Interviewer: The target is UPF0102 protein Suden_1901, from Campylobacterota: MSRAKGNVAEDRASLFLLENGYMIVDKNFYSRFGEIDIIAYKEEVWHFVEVKSALDYELAVQNITKSKLSKLIKTGDVYLKKNALHVDYMYDAIIVTPENIWHLENITL

The starting antibody Fv, numbered sequentially along each chain, is: VH: EVQLVESGGGLVQPGGSLRLSCAASGFTISDYSMTWVRQAPGKGLEWVSVILKSGITKYADSVKGRFTISRHNSKNTLFLQMNSLRAEDTAVYYCARFTATSGISVWGQGTTVTVSS VL: DIQMTQSPSSLSASVGDRVTITCRASQSISILLNWYQQKPGKAPKLLIFAGNILHTGAPSRFSGSGSGTDFTLTISSLQPEDFATYYCQQINGNFRSTFGQGTKLEIK

Predicted starting complex, target first:
């Protein structure tokens, strides 16, 4: 499989989640509505994670648009239905810059 | 300023014990994963142990069952308890702060452990 | 555990040379490889992390490349202060880290 530069940010986000006690359940889940970069699990909560790579934190946060959140939510619904999951869940963003990683939990609130 | 200062090294006979300490300043130790890395005289770096932010600990096979990593958050201090010491444990021991995604950016200056009869 | 093998184990070079050091993992480690510089009597210093990201404060003449099992550290134009020992390090998803055996870079 080819390694694209975009995969660097997802690999770093995955390792960040693992270091913080998450289990990685799935990666790059697709639906007709969009994709979820990482699906993770911790303390009985499922996390549907969008990974954003940027040079600057503020620019990355500004690019978390209403449209992208809608696609993430719809794709999360597909995942939950496909796997017959009746669980607690939330939608997160992970911002990856060269030197820092931020985990923004529950971004649909 | 961020700083790590190791102490507790010394000369010990095979089978003996030592406890290394690593005092952290300029940051809160519980906010980071912390690791011990050692270097035998004239040799390369060898990872020894890690304690993750989550509290999970891991050990190199060469020290598992003999060494215990721990931290005392109110003292802002990392520890390495070393039991059943062997000659091959002779090394400079570095305390370090790391983030798994960006490596080890902060190192102490090391403390020397010599295991000899 | 994943073994890291560096090549060469030692190297002589002149100021101004382009230098490459390689690191091979015994199994795939993605891009999660770090490079360190160590001078005698000093603690190591981080140069490169995540395969190719330059650590803040490291000179821009250092670069990293590679993925999977094969990784390279390159010094584009060697300077007098670059004569040191270099180590690669992997951190796998179970957080059991390993270092390569080191590459000593000496003045020719």
């Amino acid at each position: 499989m080819s390694r694209a530069k975009g995969n660097v940010a997802e690999d770093r986000a995955s390792l960040f989640l693992l270091e913080n006690g998450y289990m990685i359940v799935d990666k790059n889940f697709y639906s007709r509505f969009g994709e979820i970069d990482i699906i993770a699990y911790k303390e009985e909560v499922w996390h549907f994670v969008e990974v954003k790579s940027a040079l600057d934190y503020e620019l990355a946060v500004q690019n978390i648009t209403k449209s992208k959140l809608s696609k993430l939510i719809k794709t999360g619904d597909v995942y939950l239905k496909k796997n017959a999951l009746h669980v607690d869940y939330m939608y997160d963003a992970i911002i990856v810059t060269p030197e820092n990683i931020w985990h923004l939990e529950n971004i649909t609130l | 300023e961020v700083q790590l200062v190791e102490s507790g090294g010394g000369l010990v006979q095979p089978g003996g014990s030592l406890r290394l300490s690593c005092a952290a300043s300029g940051f809160t130790i519980s906010d980071y994963s912390m690791t011990w890395v050692r270097q035998a005289p004239g040799k390369g770096l060898e990872w020894v142990s890690v304690i993750l932010k989550s509290g999970i600990t891991k050990y190199a096979d060469s020290v598992k069952g003999r060494f215990t990593i721990s931290r005392h958050n109110s003292k802002n201090t990392l520890f390495l308890q070393m039991n059943s010491l062997r000659a091959e444990d002779t090394a400079v021991y570095y305390c370090a702060r790391f983030t798994a995604t960006s490596g080890i950016s902060v190192w102490g200056q090391g403390t020397t452990v010599t295991v000899s009869s | 555990d994943i073994q890291m093998t560096q090549s060469p184990s030692s190297l002589s070079a002149s100021v101004g040379d382009r230098v490459t050091i390689t690191c091979r993992a015994s199994q795939s480690i993605s891009i999660l490889l770090n490079w360190y510089q160590q001078k005698p009597g000093k603690a190591p210093k981080l140069l490169i992390f995540a395969g190719n990201i330059l650590h803040t404060g490291a000179p821009s003449r250092f670069s990293g490349s590679g993925s999977g099992t094969d990784f390279t550290l390159t010094i584009s134009s060697l300077q007098p202060e670059d004569f040191a020992t270099y180590y690669c390090q992997q951190i796998n998803g179970n957080f059991r880290s390993t270092f390569g055996q080191g590459t000593k870079l000496e003045i020719k």

Designer: All structures and changes in binding here are predicted, not measured.

Interviewer: VL T56, in CDR-L2, hydrogen-bonds to target E99. What does T56Y do to affinity?

Designer: It lowers predicted affinity. The mutant can't be placed reliably, so its contacts are unknown. Tyrosine keeps a hydroxyl but holds it much farther out, perhaps beyond where E99 can use it.

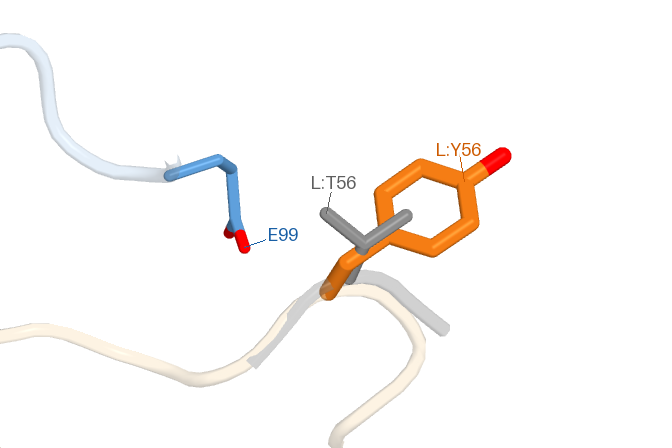
VL T56Y beside target E99, with the old side chain gray, the new one orange and target residues blue. Dashes in these pictures mark polar contacts in a single prediction; only those that persist from model to model count as bonds in the text.

Interviewer: VL F95, in CDR-L3, rests against target L15, L18 and E19. Assess whether F95H damages binding.

Designer: It does; predicted binding suffers badly, and no dependable pose emerges. Histidine is smaller and more polar, probably a poor partner for two leucines.

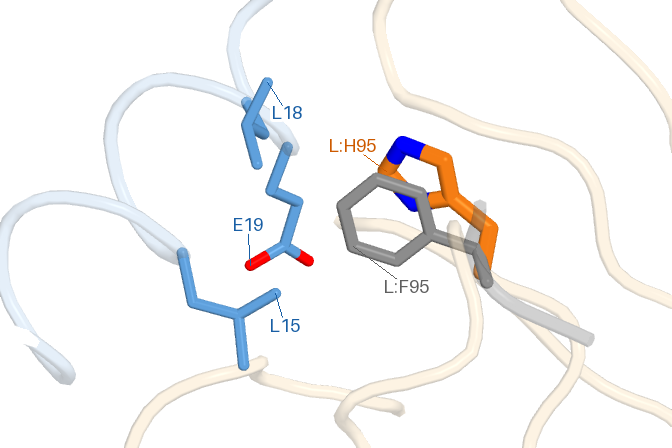
VL F95H laid onto the earlier design's pose, with target L15, L18 and E19.

Interviewer: Give me a call on VL F95Y, at that same spot: keep, cut, or indifferent?

Designer: Cut; computed binding worsens sharply, again with an uncertain pose. Tyrosine adds only a hydroxyl, so both mutants suggest this patch on the target helix wants a wholly nonpolar ring.

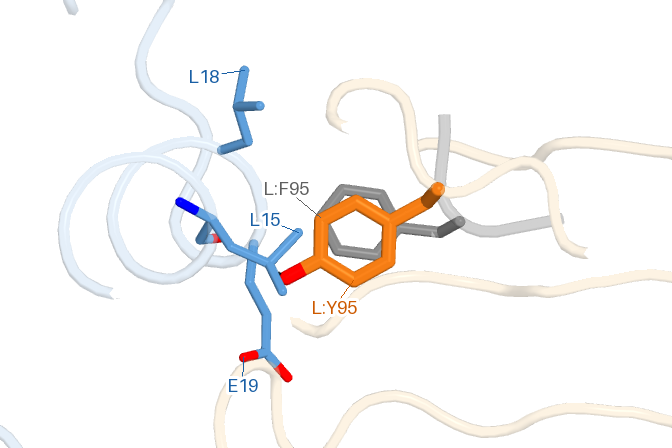
VL F95Y with target L15, L18 and E19.

Interviewer: VH T101, in CDR-H3, makes a backbone hydrogen bond to target R12 and lies against R12, L15, F16 and I101. How does T101D look?

Designer: Unremarkable, with predicted binding about unchanged, so threonine stays. Aspartate forms a salt bridge with R12 and still touches I101, but loses the backbone bond, L15 and F16, and sits near the like charge of target E19. VL I53 also slips off target P98. Gains and losses may cancel.

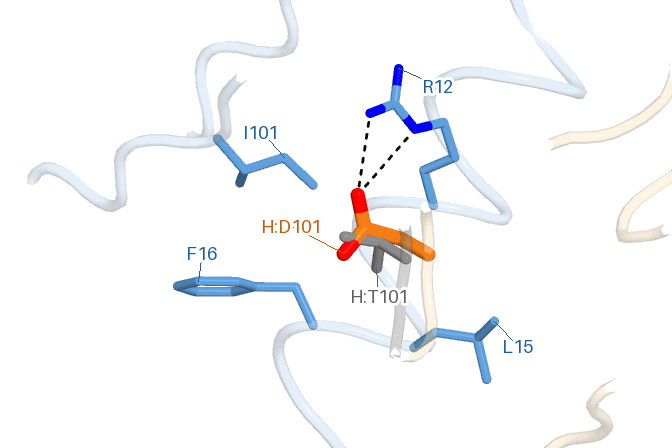
VH T101D with target R12, L15, F16 and I101.

Interviewer: VL I53, in CDR-L2, leans on target P98. Is binding gained or reduced with I53D?

Designer: Reduced, in the prediction, and the docking becomes doubtful. Proline's ring offers a nonpolar surface that likely suits isoleucine better than a carboxylate.

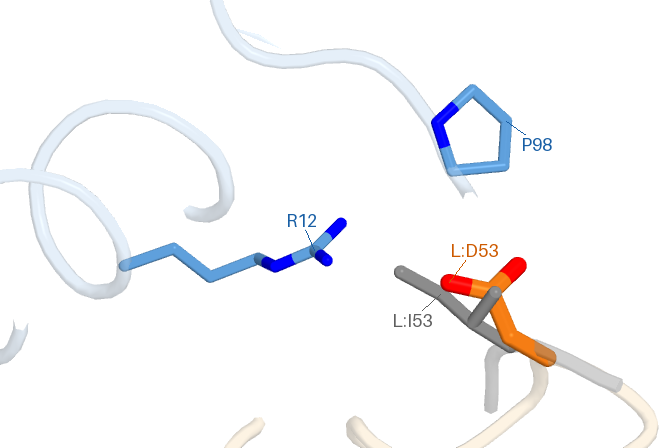
VL I53D with target R12 and P98.

Interviewer: VH S33, in CDR-H1, hydrogen-bonds to target E19. What does S33H do to affinity?

Designer: Predicted affinity falls steeply, with no trustworthy pose to inspect. Histidine can donate a hydrogen bond, but its ring may not fit where serine does.

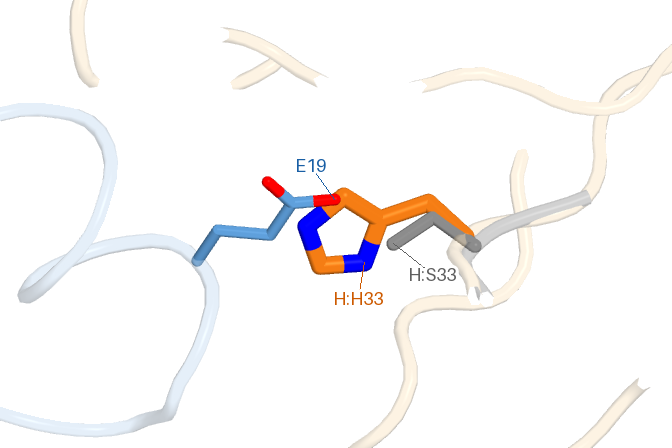
VH S33H laid onto the earlier design's pose, with target E19.

Interviewer: VH S54, in CDR-H2, only grazes target E19. Does S54G damage binding?

Designer: It does; modelled binding suffers and the placement is unclear. Such a faint contact doesn't explain that, though glycine might loosen the loop whose VH L52 and K53 meet target E19 and N20.

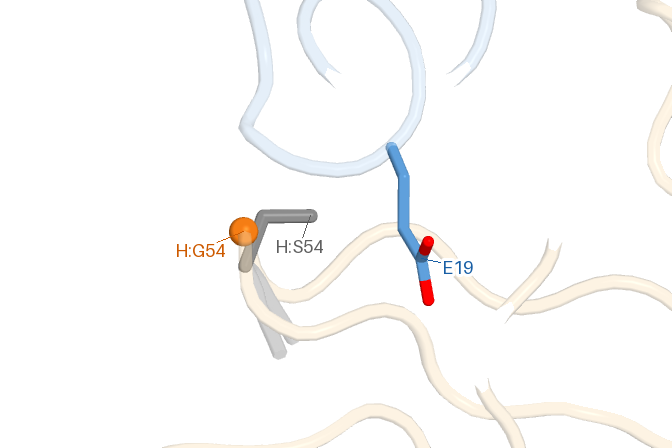
VH S54G with target E19.

Interviewer: VL F49, a framework residue, lies against target R12, P98 and E99. Your call on F49W?

Designer: Cut; predicted binding is far worse, and the complex has no settled arrangement. The larger indole may crowd this space between the target's helix and loop.

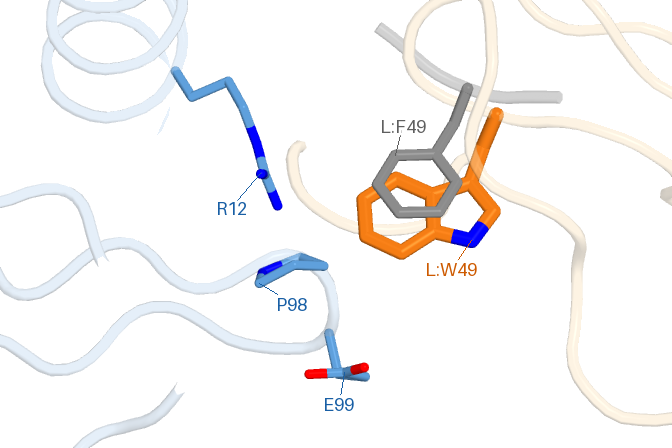
VL F49W with target R12, P98 and E99.

Interviewer: VL I31, in CDR-L1, contacts target V8. How does I31V look?

Designer: Promising: predicted binding improves, making this the best design so far. Valine keeps the V8 contact with one carbon fewer, and VH A100 gains packing against target E19. The shorter side chain may let the helix settle more comfortably.

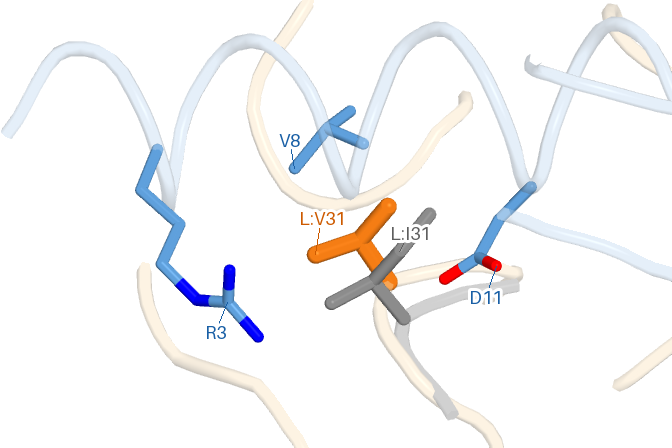
VL I31V with target R3, V8 and D11.

Interviewer: With I31V carried forward, take VL G93 in CDR-L3, which brushes target L15 and L18. Is binding gained or reduced with G93S?

Designer: Neither; it's essentially unchanged in the model, so glycine stays. Serine brushes the same leucines, while VH A100 loses its packing against E19. The hydroxyl seems to find nothing useful to do.

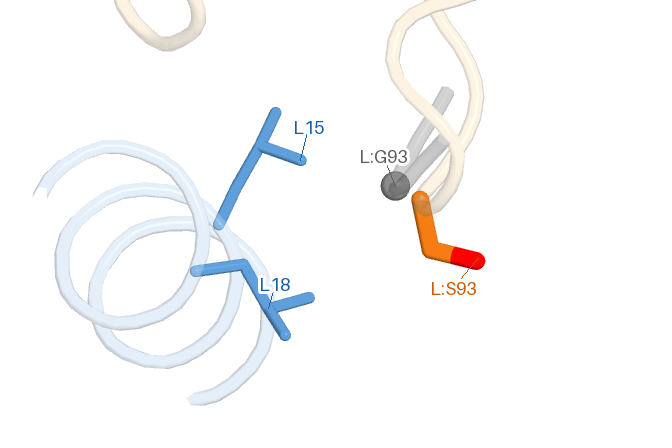
VL G93S with target L15 and L18.

Interviewer: Back to VH S33 and its hydrogen bond to target E19. What does S33T do to affinity?

Designer: It greatly lowers predicted affinity and leaves the pose unresolved. Threonine keeps the hydroxyl, so its extra methyl may clash or turn that group away. Together with histidine, this suggests very little spare room.

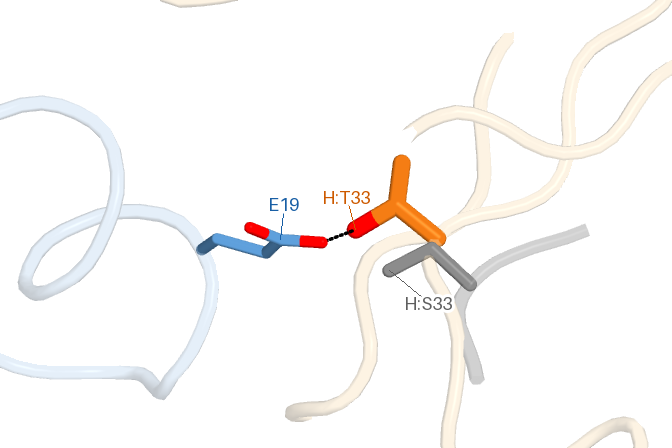
VH S33T with target E19.

Interviewer: VH T101 still has its backbone bond to target R12 and touches R12, L15, F16 and I101. Assess whether T101N damages binding.

Designer: It doesn't; predicted binding improves, and this becomes the best design so far. Asparagine keeps the backbone bond and adds hydrogen bonds to both the backbone and side chain of R12. It still touches R12 and I101, though no longer L15 or F16. Elsewhere, VH K53 gains packing with target N20 and VL S30 with target D11, while VH A100 loses it with E19. Unlike aspartate, the neutral amide can both donate and accept hydrogen bonds without bringing negative charge near E19, which may explain the difference.

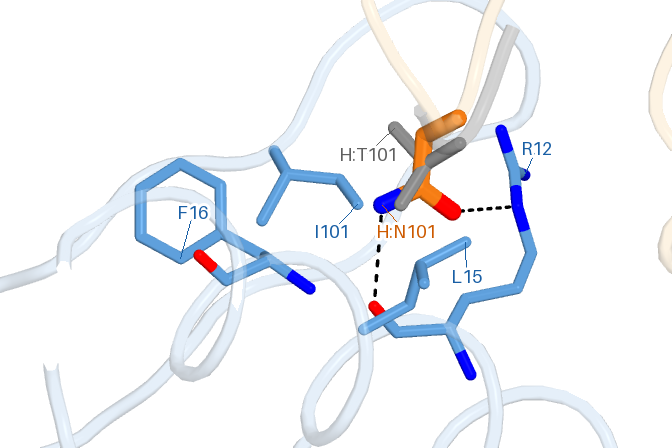
VH T101N with target R12, L15, F16 and I101.

Interviewer: The design now carries I31V and T101N. VL I91, in CDR-L3, just reaches target L15. Keep, cut, or indifferent on I91Y?

Designer: Cut; computed binding worsens. Tyrosine makes fuller contact with L15, but VL S30 loses its packing against target D11. The bulk may nudge the helix, trading one contact for another.

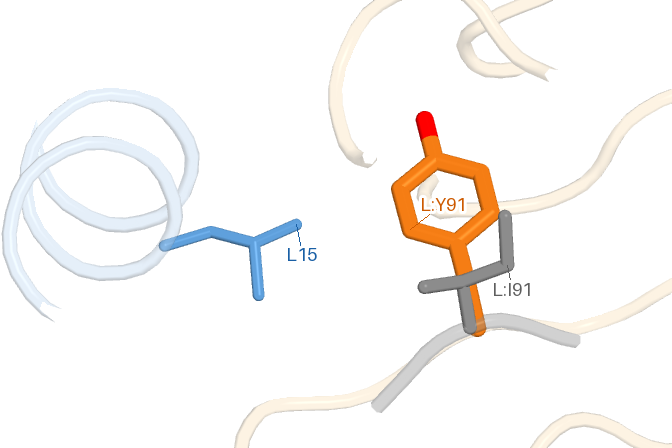
VL I91Y with target L15.

Interviewer: Next door, VL N92 also skims target L15. How does N92T look?

Designer: Favorable: predicted binding improves, so N92T joins the best design so far. Threonine still only skims L15, and the contacts don't explain the gain. Its branched side chain might steady CDR-L3, but that is a guess.

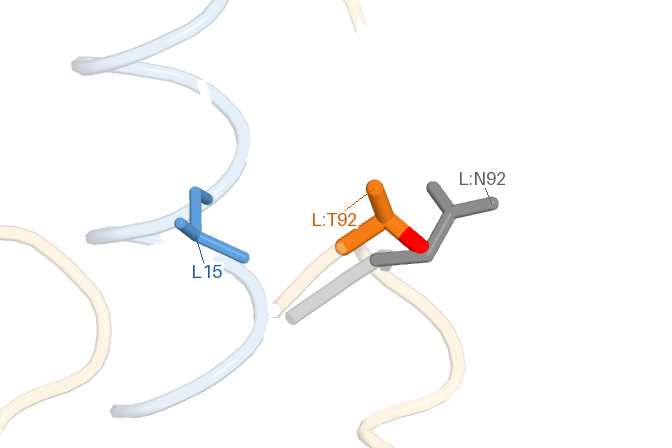
VL N92T with target L15.

Interviewer: On that design, VH S33 still hydrogen-bonds to target E19. Is binding gained or reduced with S33E?

Designer: Heavily reduced, by prediction, with no reliable pose. Glutamate probably replaces a hydrogen bond with repulsion from E19. Like histidine and threonine, it is also larger than serine, so crowding could account for all three.

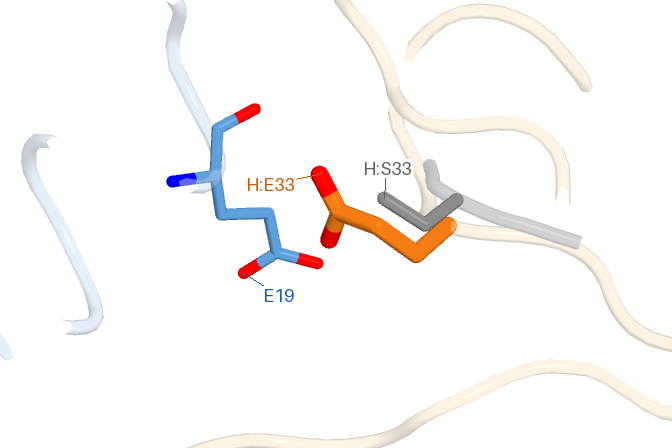
VH S33E laid onto the earlier design's pose, with target E19.

Interviewer: VL F49 now lies against only target E99. What does F49G do to affinity?

Designer: It lowers predicted affinity. Glycine makes no lasting contact with the target, and VH N101 loses its backbone bond to target R12. The ring may help support that neighboring contact. With tryptophan also faring poorly, phenylalanine seems to match the available space.

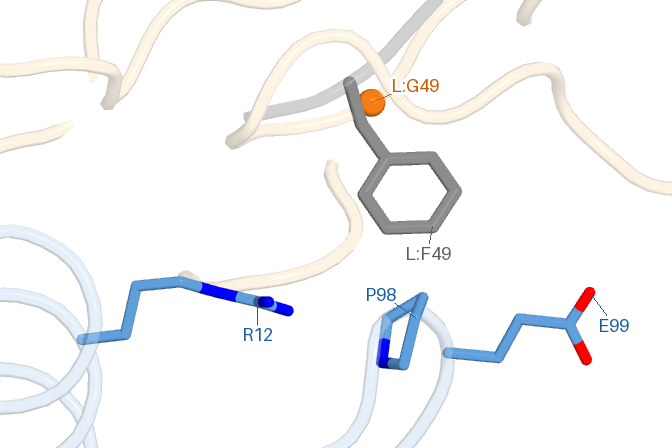
VL F49G with target R12, P98 and E99.

Interviewer: Which design is best overall?

Designer: The one combining VL I31V, VH T101N and VL N92T. It is predicted to bind far better than the start, and its modelled interface is confident. Its sequence is: VH: EVQLVESGGGLVQPGGSLRLSCAASGFTISDYSMTWVRQAPGKGLEWVSVILKSGITKYADSVKGRFTISRHNSKNTLFLQMNSLRAEDTAVYYCARFTANSGISVWGQGTTVTVSS VL: DIQMTQSPSSLSASVGDRVTITCRASQSISVLLNWYQQKPGKAPKLLIFAGNILHTGAPSRFSGSGSGTDFTLTISSLQPEDFATYYCQQITGNFRSTFGQGTKLEIK

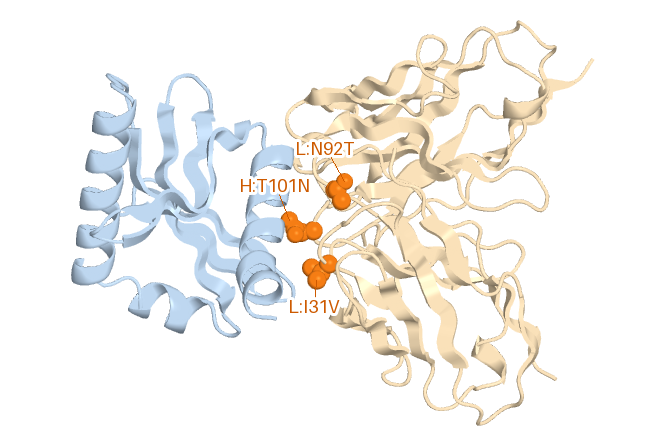
The whole final complex, target pale blue and binder pale orange, with side chains that differ from the start as orange spheres.

Interviewer: What does this target want from a binder?

Designer: The predictions favor a close fit along the target helix from V8 to N20. Target E19 is best met by a small hydrogen-bond donor, serine at VH 33, supported by VH L52, K53 and the backbone of A100. Target R12 favors a neutral amide at VH 101. The helix's nonpolar residues call for nonpolar partners: VL F95 on L15 and L18, VL L32 and VH A100 on L15, and a compact VL V31 on V8. VL S30 supplies a hydrogen bond to D11.

At the target's P98 and E99 loop, the predictions favor keeping VL F49, I53 and T56. Near the edge of the interface, they prefer threonine at VL 92 and serine at VH 54, for reasons the contacts leave open. They argue against enlarging VH 33 or VL 49, 56 or 91, removing the ring at VL 49, adding polarity at VL 53 or 95, and placing negative charge beside target E19.